Design review of a minibinder against ribosomal protein bS20

The target was bS20, a protein of the small ribosomal subunit, from the Patescibacteria group. Its site was a largely helical surface, rich in lysine and arginine, with hydrophobic side chains among them.

Target sequence: MAITSSAKKAIRVAEHRQVFNVHRKQMILSLERQVRKALTAGDVSGAKALLPKMYQAIDKAAKTKFIKKNTAARMKSRVAARVNKGTKK

Starting minibinder, 88 residues: SIAMKIKRLKLRMQILGLKIEKIIDDSEDLEEIKAVVAQAREALEEFAKYSSDPEKIAAVKAAIERMENTDDIDELADAEMDMEEALL

Predicted complex (target, then binder):
């Protein structure tokens, strides 16, 4: 099926918004990756030091309605669980 | 180019991850989630044809397999985030 010029423009606009949202999520996930790397290196203190910054980023995302409260709670629980597993090992 | 195709397939999987997250937040409609997971699987298989990063492929594949093999929303959400993190 041929795509009209208006439909092509709408697809490009939707892609730009999706890319922007990917970048917003990546900022949070990058902090989580730093926590994971610190735990893998045995640096539990460094991992714990990142938690306030992570929680602040997640809470800001929820306050600005980028993510819903349930998603924010899942993200916080996920990072806390990873830190707890790292301290047990 | 191959490099651009890899970048677009990576971006597609990241976008599909956000779509899964949105469905979880809005409705928790498992059938709709699984349909999007199937699209992510297709994108992974195409990505694997061109990418030379076997660790990334394995990590993304493992996350998608977790999403395919569970009906638990919390497990789906966790696996979705693992997929996006692996794609960083």
């Amino acid at each position: 099926m041929a795509i009209t010029s208006s439909a092509k423009k709408a697809i490009r606009v939707a892609e730009h918004r999706q890319v922007f949202n990917v970048h917003r999520k990546q900022m949070i996930l990058s902090l989580e990756r730093q926590v994971r790397k610190a735990l893998t290196a045995g640096d539990v203190s460094g991992a714990k030091a990142l938690l306030p910054k992570m929680y602040q980023a997640i809470d800001k995302a929820a306050k600005t309605k980028f993510i819903k409260k349930n998603t924010a709670a899942r993200m916080k629980s996920r990072v806390a669980a990873r830190v707890n597993k790292g301290t047990k090992k | 180019s191959i490099a651009m195709k890899i970048k677009r397939l990576k971006l597609r999987m990241q976008i599909l991850g956000l779509k899964i997250e949105k469905i979880i937040d809005d409705s928790e409609d498992l059938e709709e989630i699984k349909a999007v997971v199937a699209q992510a699987r297709e994108a992974l298989e195409e990505f694997a044809k061109y990418s030379s990063d076997p660790e990334k492929i394995a990590a993304v594949k493992a996350a998608i397999e977790r999403m395919e093999n569970t009906d638990d929303i919390d497990e789906l959400a966790d696996a979705e985030m693992d997929m996006e993190e692996a794609l960083l």

All structures here were modelled, so every effect on binding is a prediction and not a measurement. The binder's first helix ran from target Gln18 and Val22 toward Lys68 and Thr71. Its fourth helix faced target Leu29, Arg33 and Arg78, and both helices met target Lys25. Each candidate was made from, and compared with, the best design so far, called the incumbent.

The first candidate changed binder Met81 to Asp and Glu84 to Gln, and was predicted to bind far worse. Met81 had rested against target Arg78, while Glu84 had paired with target Lys25 and touched Leu29. No reliable complex emerged, leaving the two substitutions' effects unresolved.

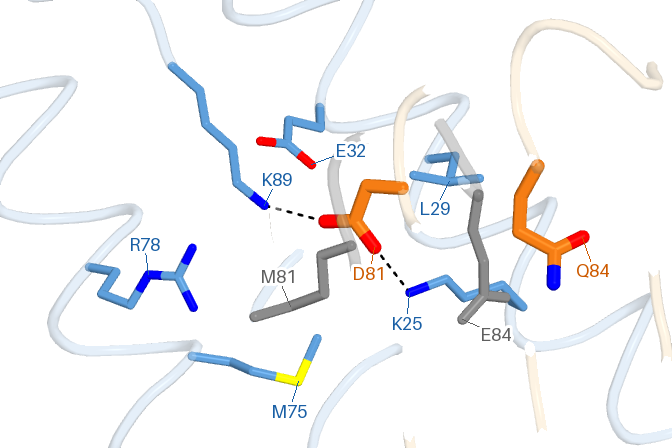
Binder Met81 to Asp and Glu84 to Gln near target Lys25, Leu29 and Arg78, with old side chains gray, new ones orange and target residues blue. Each close-up shows one of several predicted models, with close polar atoms joined by dashes; the description keeps to bonds found in a majority of the models.

Binder Glu85 to Tyr with Leu88 to Pro was predicted to bind worse. The tyrosine lay against target Arg33 but gave up the glutamate's salt bridges to Arg36 and Arg78. Proline lost the leucine's contacts with target Gln26, Leu29 and Arg33, and neighbouring binder residues loosened their hold on target Arg78. Either substitution could have been responsible.

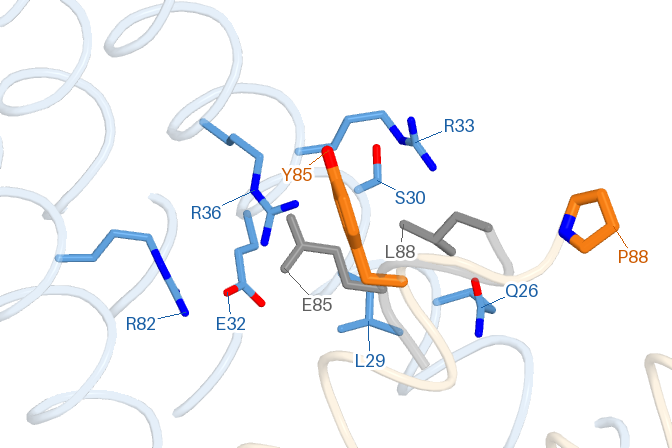
Binder Glu85 to Tyr and Leu88 to Pro near target Leu29, Arg33 and Arg36.

Pairing binder Asp25 to His with Glu85 to Tyr made predicted binding far worse. Asp25 had sat against target Lys68 and hydrogen-bonded to Thr71. The complex could no longer be placed with confidence, which had not happened with the previous Tyr85 candidate, so suspicion fell on the histidine.

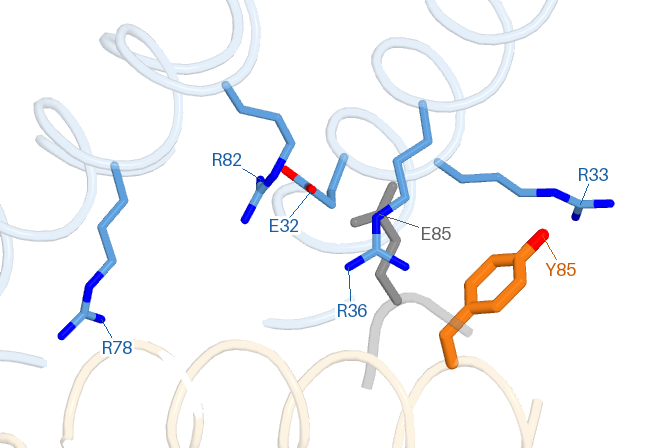
Binder Glu85 to Tyr beside target Glu32, Arg33, Arg36 and Arg78.

Binder Ile15 to Val left predicted binding about the same. Valine still reached target Gln18, suggesting that isoleucine's extra carbon added little there. The starting design remained the incumbent.

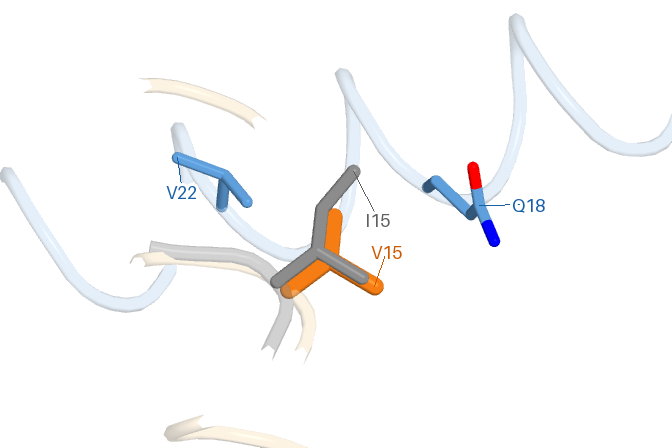
Binder Ile15 to Val beside target Gln18 and Val22.

With binder Leu11 to Lys and Glu84 to Lys, the candidate was predicted to bind far worse. Leu11 had covered target Val19 and Val22, and Glu84 had formed a salt bridge with target Lys25. No dependable pose remained. Added positive charge facing a basic surface was a plausible cause, though the two lysines could not be judged separately.

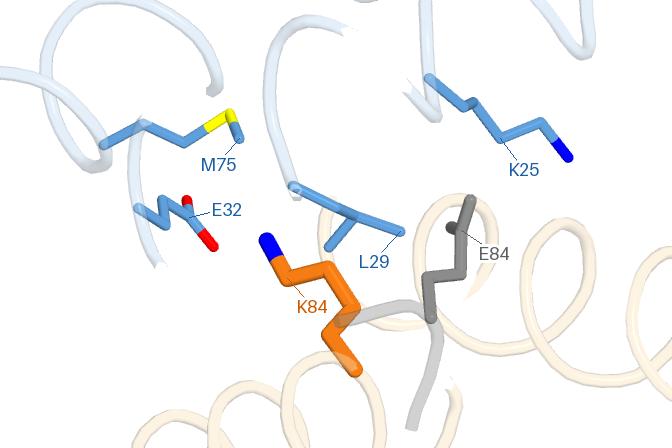
Binder Glu84 to Lys near target Lys25, Leu29 and Glu32.

Binder Glu84 to Arg, on its own, was also predicted to bind far worse, with no settled pose. A long cation had replaced the acidic partner of target Lys25, probably turning attraction into repulsion.

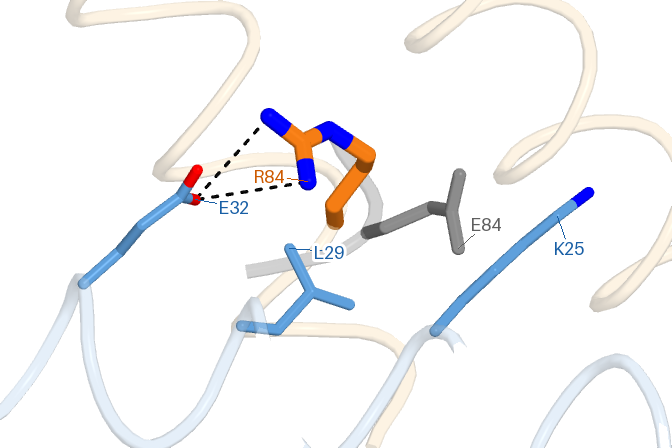
Binder Glu84 to Arg near target Lys25, Leu29 and Glu32.

For binder Asp26 to Arg with Glu84 to Gln, predicted binding hardly changed. Arg26 made no lasting contact in place of the salt bridge to target Lys68. Gln84 still touched target Leu29, but the salt bridges from binder positions 80 and 84 to target Lys25 were gone. Position 84 thus seemed to accept a neutral side chain, making Met81 to Asp the likelier cause of the first candidate's loss. The incumbent stayed.

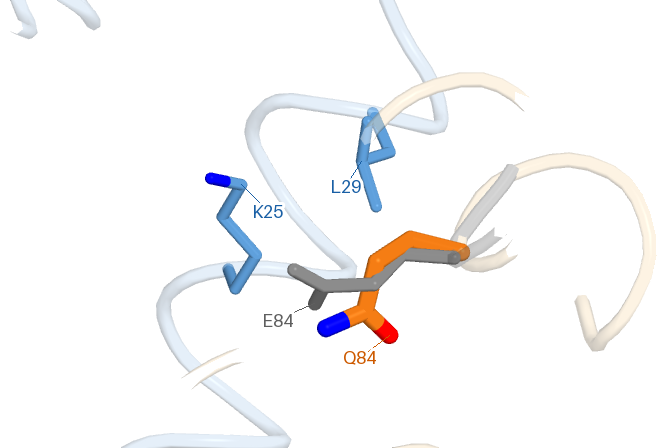
Binder Glu84 to Gln beside target Lys25 and Leu29.

Changing binder Ala3 to Glu made no real difference to predicted binding, and was not kept. Neither residue engaged the target, so the added charge had no partner.

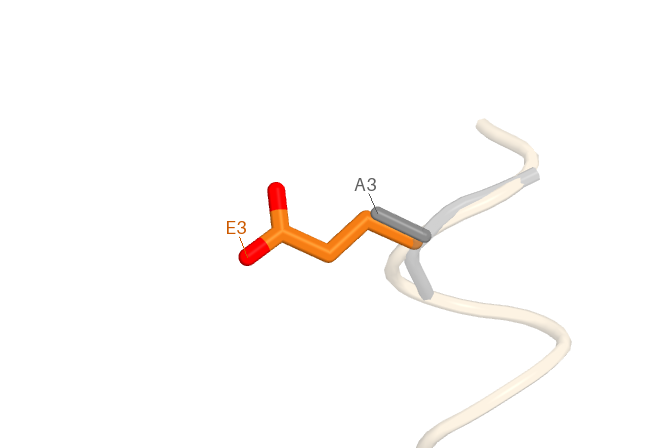
Binder Ala3 to Glu, with no target residue near enough to draw.

Binder Asp25 to Arg gave a candidate predicted to bind far worse. The aspartate had fitted against target Lys68 and Thr71, whereas the arginine yielded no trustworthy complex. Together with the histidine result, this suggested that the spot favoured a small hydrogen-bond acceptor over a larger, basic group.

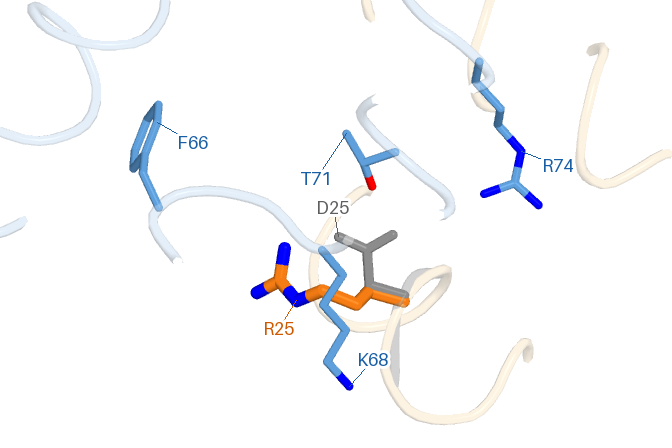
Binder Asp25 to Arg, overlaid on the earlier design's pose, near target Phe66, Lys68, Thr71 and Arg74.

The candidate carrying binder Glu21 to Gln was predicted to bind better, and became the incumbent. A hydrogen bond to target Lys25 replaced the salt bridge, and the contact with target Thr71 lapsed. Binder Leu18 now reached target Phe66 and binder Met81 reached target Leu29, although binder Glu85 lost its bridge to target Arg78. A neutral amide may have let the neighbouring hydrophobic groups settle more closely while still satisfying the lysine.

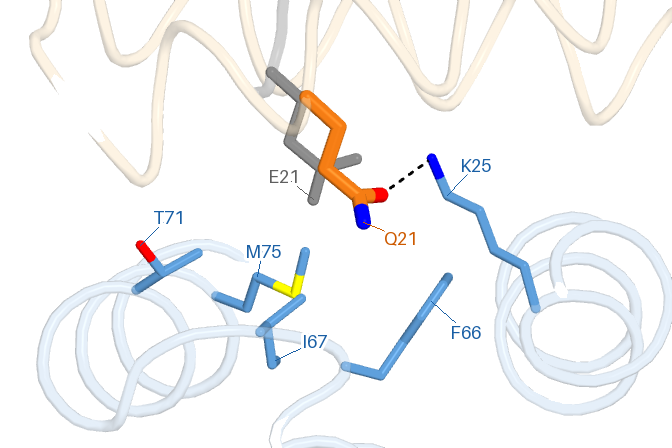
Binder Glu21 to Gln among target Lys25, Phe66, Ile67, Thr71 and Met75.

Binder Glu46 to Asp with Leu88 to Phe was predicted to bind worse. Position 46, on the second helix, stayed clear of the target. Phenylalanine kept the leucine's contacts with target Leu29 and Arg33 and added Gln26, so the contacts did not explain the decline.

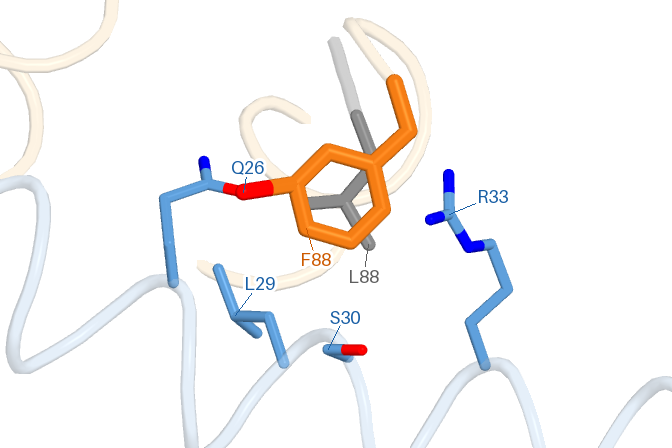
Binder Leu88 to Phe, with the old binder overlaid on the new pose, near target Gln26, Leu29 and Arg33.

Predicted binding held level after binder Lys5 to Trp and Asp82 to Glu, and neither was kept. Position 5 was out of contact. Asp82 had bridged to target arginines at the start, but it had no stable partner in this incumbent, and the longer acid found none.

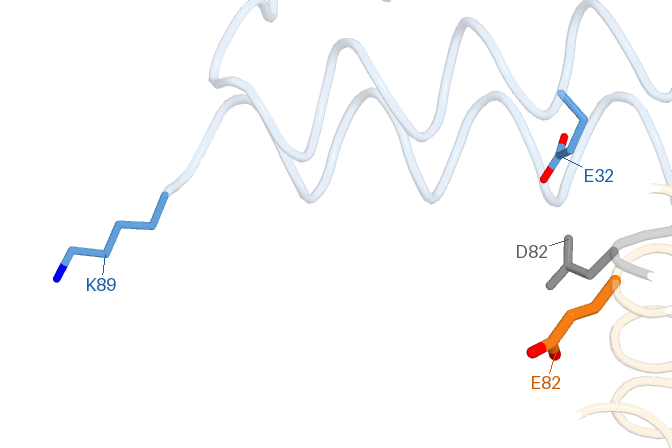
Binder Asp82 to Glu near target Glu32 and Lys89.

Shortening binder Leu88 to Val produced a candidate predicted to bind worse. The leucine, at the end of the chain, had lain across target Leu29 and Arg33. Valine only grazed target Gln26 and Arg33, and was apparently too short to cover the hydrophobic patch.

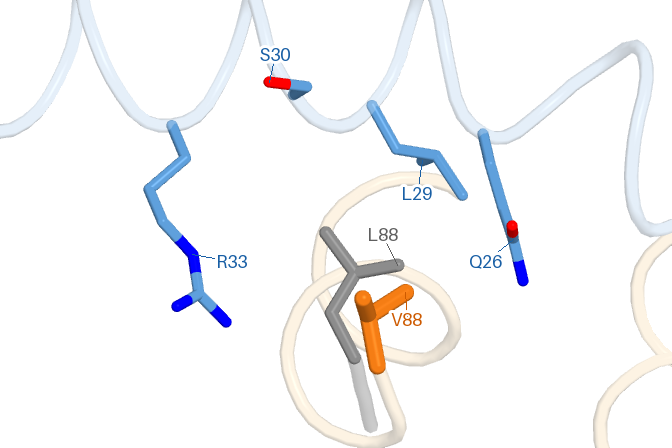
Binder Leu88 to Val near target Gln26, Leu29, Ser30 and Arg33.

Binder Leu11 to Val with Leu88 to Ala was likewise predicted to bind worse. Val11 left target Val22 and just brushed Val19, while Ala88 made only a faint contact with target Gln26. Binder Glu85 also lost its backbone hydrogen bond with target Arg33. The previous candidate suggested that trimming position 88 could have been enough.

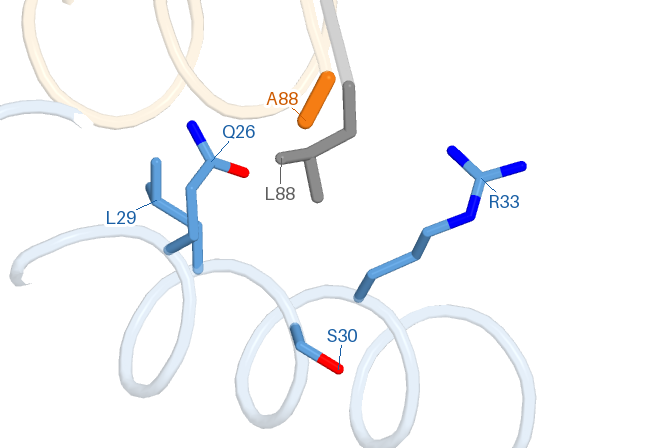
Binder Leu88 to Ala near target Gln26, Leu29, Ser30 and Arg33.

After binder Leu11 to Glu, predicted binding was essentially unchanged, and the incumbent stood. The contact with target Val22 disappeared with nothing to replace it, implying that this leucine at the rim carried little of the interface.

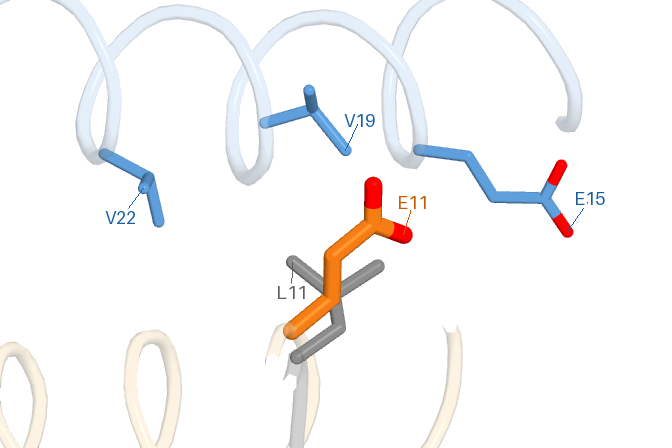
Binder Leu11 to Glu near target Glu15, Val19 and Val22.

Binder Glu84 to Arg, now tried alongside the retained Gln21, was again predicted to bind far worse. The glutamate had still been touching target Leu29 and pairing with Lys25, and its replacement left no credible pose. Repulsion from the lysine remained the simplest reading.

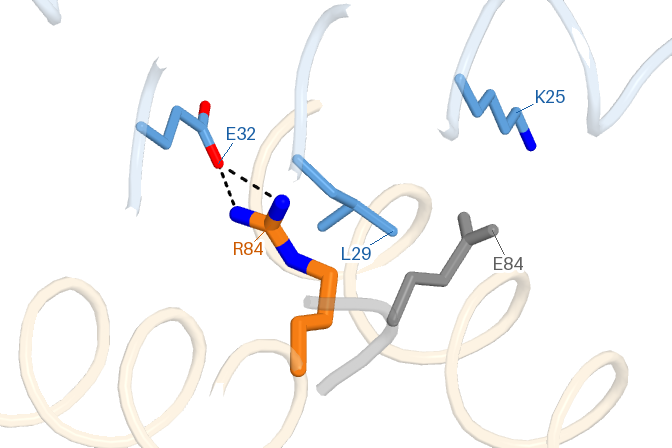
Binder Glu84 to Arg beside target Lys25, Leu29 and Glu32.

Binder Asp82 to Gly with Glu85 to Asp made the candidate's predicted binding worse. Position 82 had no steady partner before or after. Asp85 kept the salt bridge to target Arg36 and added one to Arg33, but no longer packed against that residue. The lost packing might have mattered, as might glycine's tendency to weaken a helix.

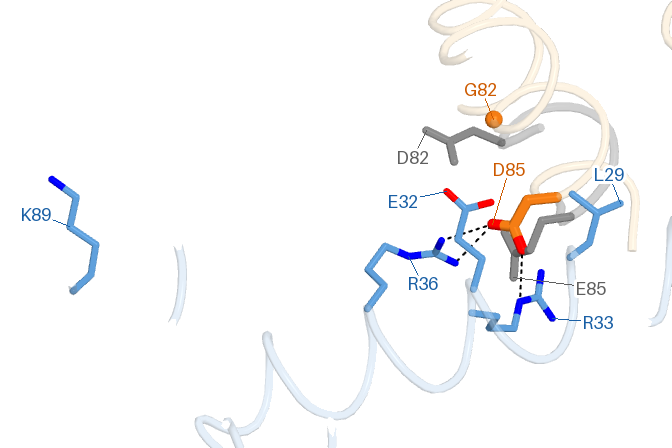
Binder Asp82 to Gly and Glu85 to Asp near target Leu29, Glu32, Arg33 and Arg36.

Binder Gln14 to Phe with Ala77 to Phe was predicted to bind better, and both passed into the new incumbent. Phe14 kept the contact with target Val22 and extended to Gln26. Where Ala77 had made no steady contact, Phe77 lay against target Thr71, Arg74 and Met75. Binder Glu85 also gained salt bridges to target Arg78 and Arg82. The rings probably buried surface that had been left open, but neither was tested alone.

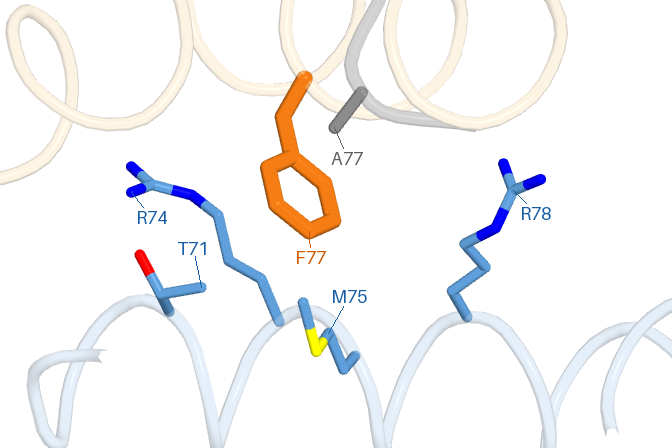
Binder Ala77 to Phe beside target Thr71, Arg74, Met75 and Arg78.

With binder Glu80 to Met and Glu85 to Tyr, the candidate was predicted to bind better, and it replaced the incumbent. Met80 barely met target Lys25, where the glutamate had made a salt bridge. Tyr85 gave up its arginine bridges but spread over target Leu29, Glu32, Arg33 and Arg36, and position 85 no longer set an acid beside Glu32. Broader packing may have outweighed the lost charges, though the credit could not be divided. The earlier Tyr85 candidates had also replaced binder Leu88 or Asp25, which may explain their different outcomes.

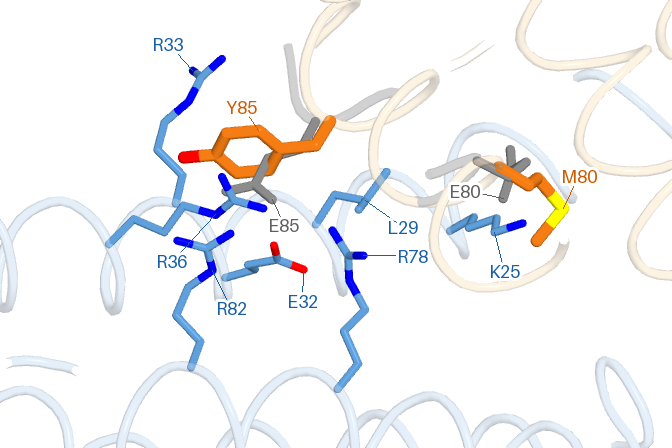
Binder Glu80 to Met and Glu85 to Tyr near target Lys25, Leu29, Glu32, Arg33 and Arg36.

That candidate was the best overall, carrying Gln14 to Phe, Glu21 to Gln, Ala77 to Phe, Glu80 to Met and Glu85 to Tyr. It was predicted to bind far better than the starting design, with a confidently modelled interface.

Final sequence: SIAMKIKRLKLRMFILGLKIQKIIDDSEDLEEIKAVVAQAREALEEFAKYSSDPEKIAAVKAAIERMENTDDIDELFDAMMDMEYALL

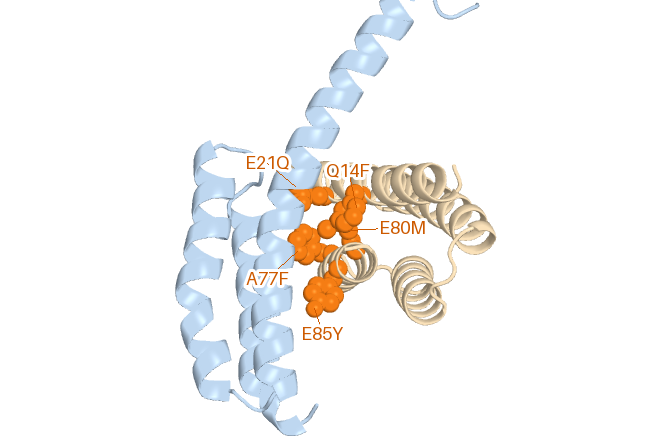
The whole final complex, with the target pale blue, the binder pale orange and side chains that differ from the start as orange spheres.

Overall, the predictions favoured hydrophobic and aromatic cover of this basic target, with acids at selected places. On the binder, they favoured a small acid at position 25 against target Lys68 and Thr71, and a neutral amide at 21 beside target Lys25. Position 84 suited glutamate and tolerated glutamine. Leucine at 88, over target Leu29 and Arg33, fared better than every alternative tried. Binder Leu18 and Met81 supplied further packing, while binder acids at 28, 74, 78 and 82 paired with target arginines in the final model, though their individual worth was not established.

The predictions also favoured binder Phe14 with Phe77, covering target Val22 and Met75, and Tyr85 with Met80, each supported only as a pair. Binder positions 3, 5, 11, 15 and 26 tolerated some change. The substitutions to avoid, on these predictions, were basic side chains at binder positions 25 and 84, shorter ones at 88 and, less certainly, aspartate at 81.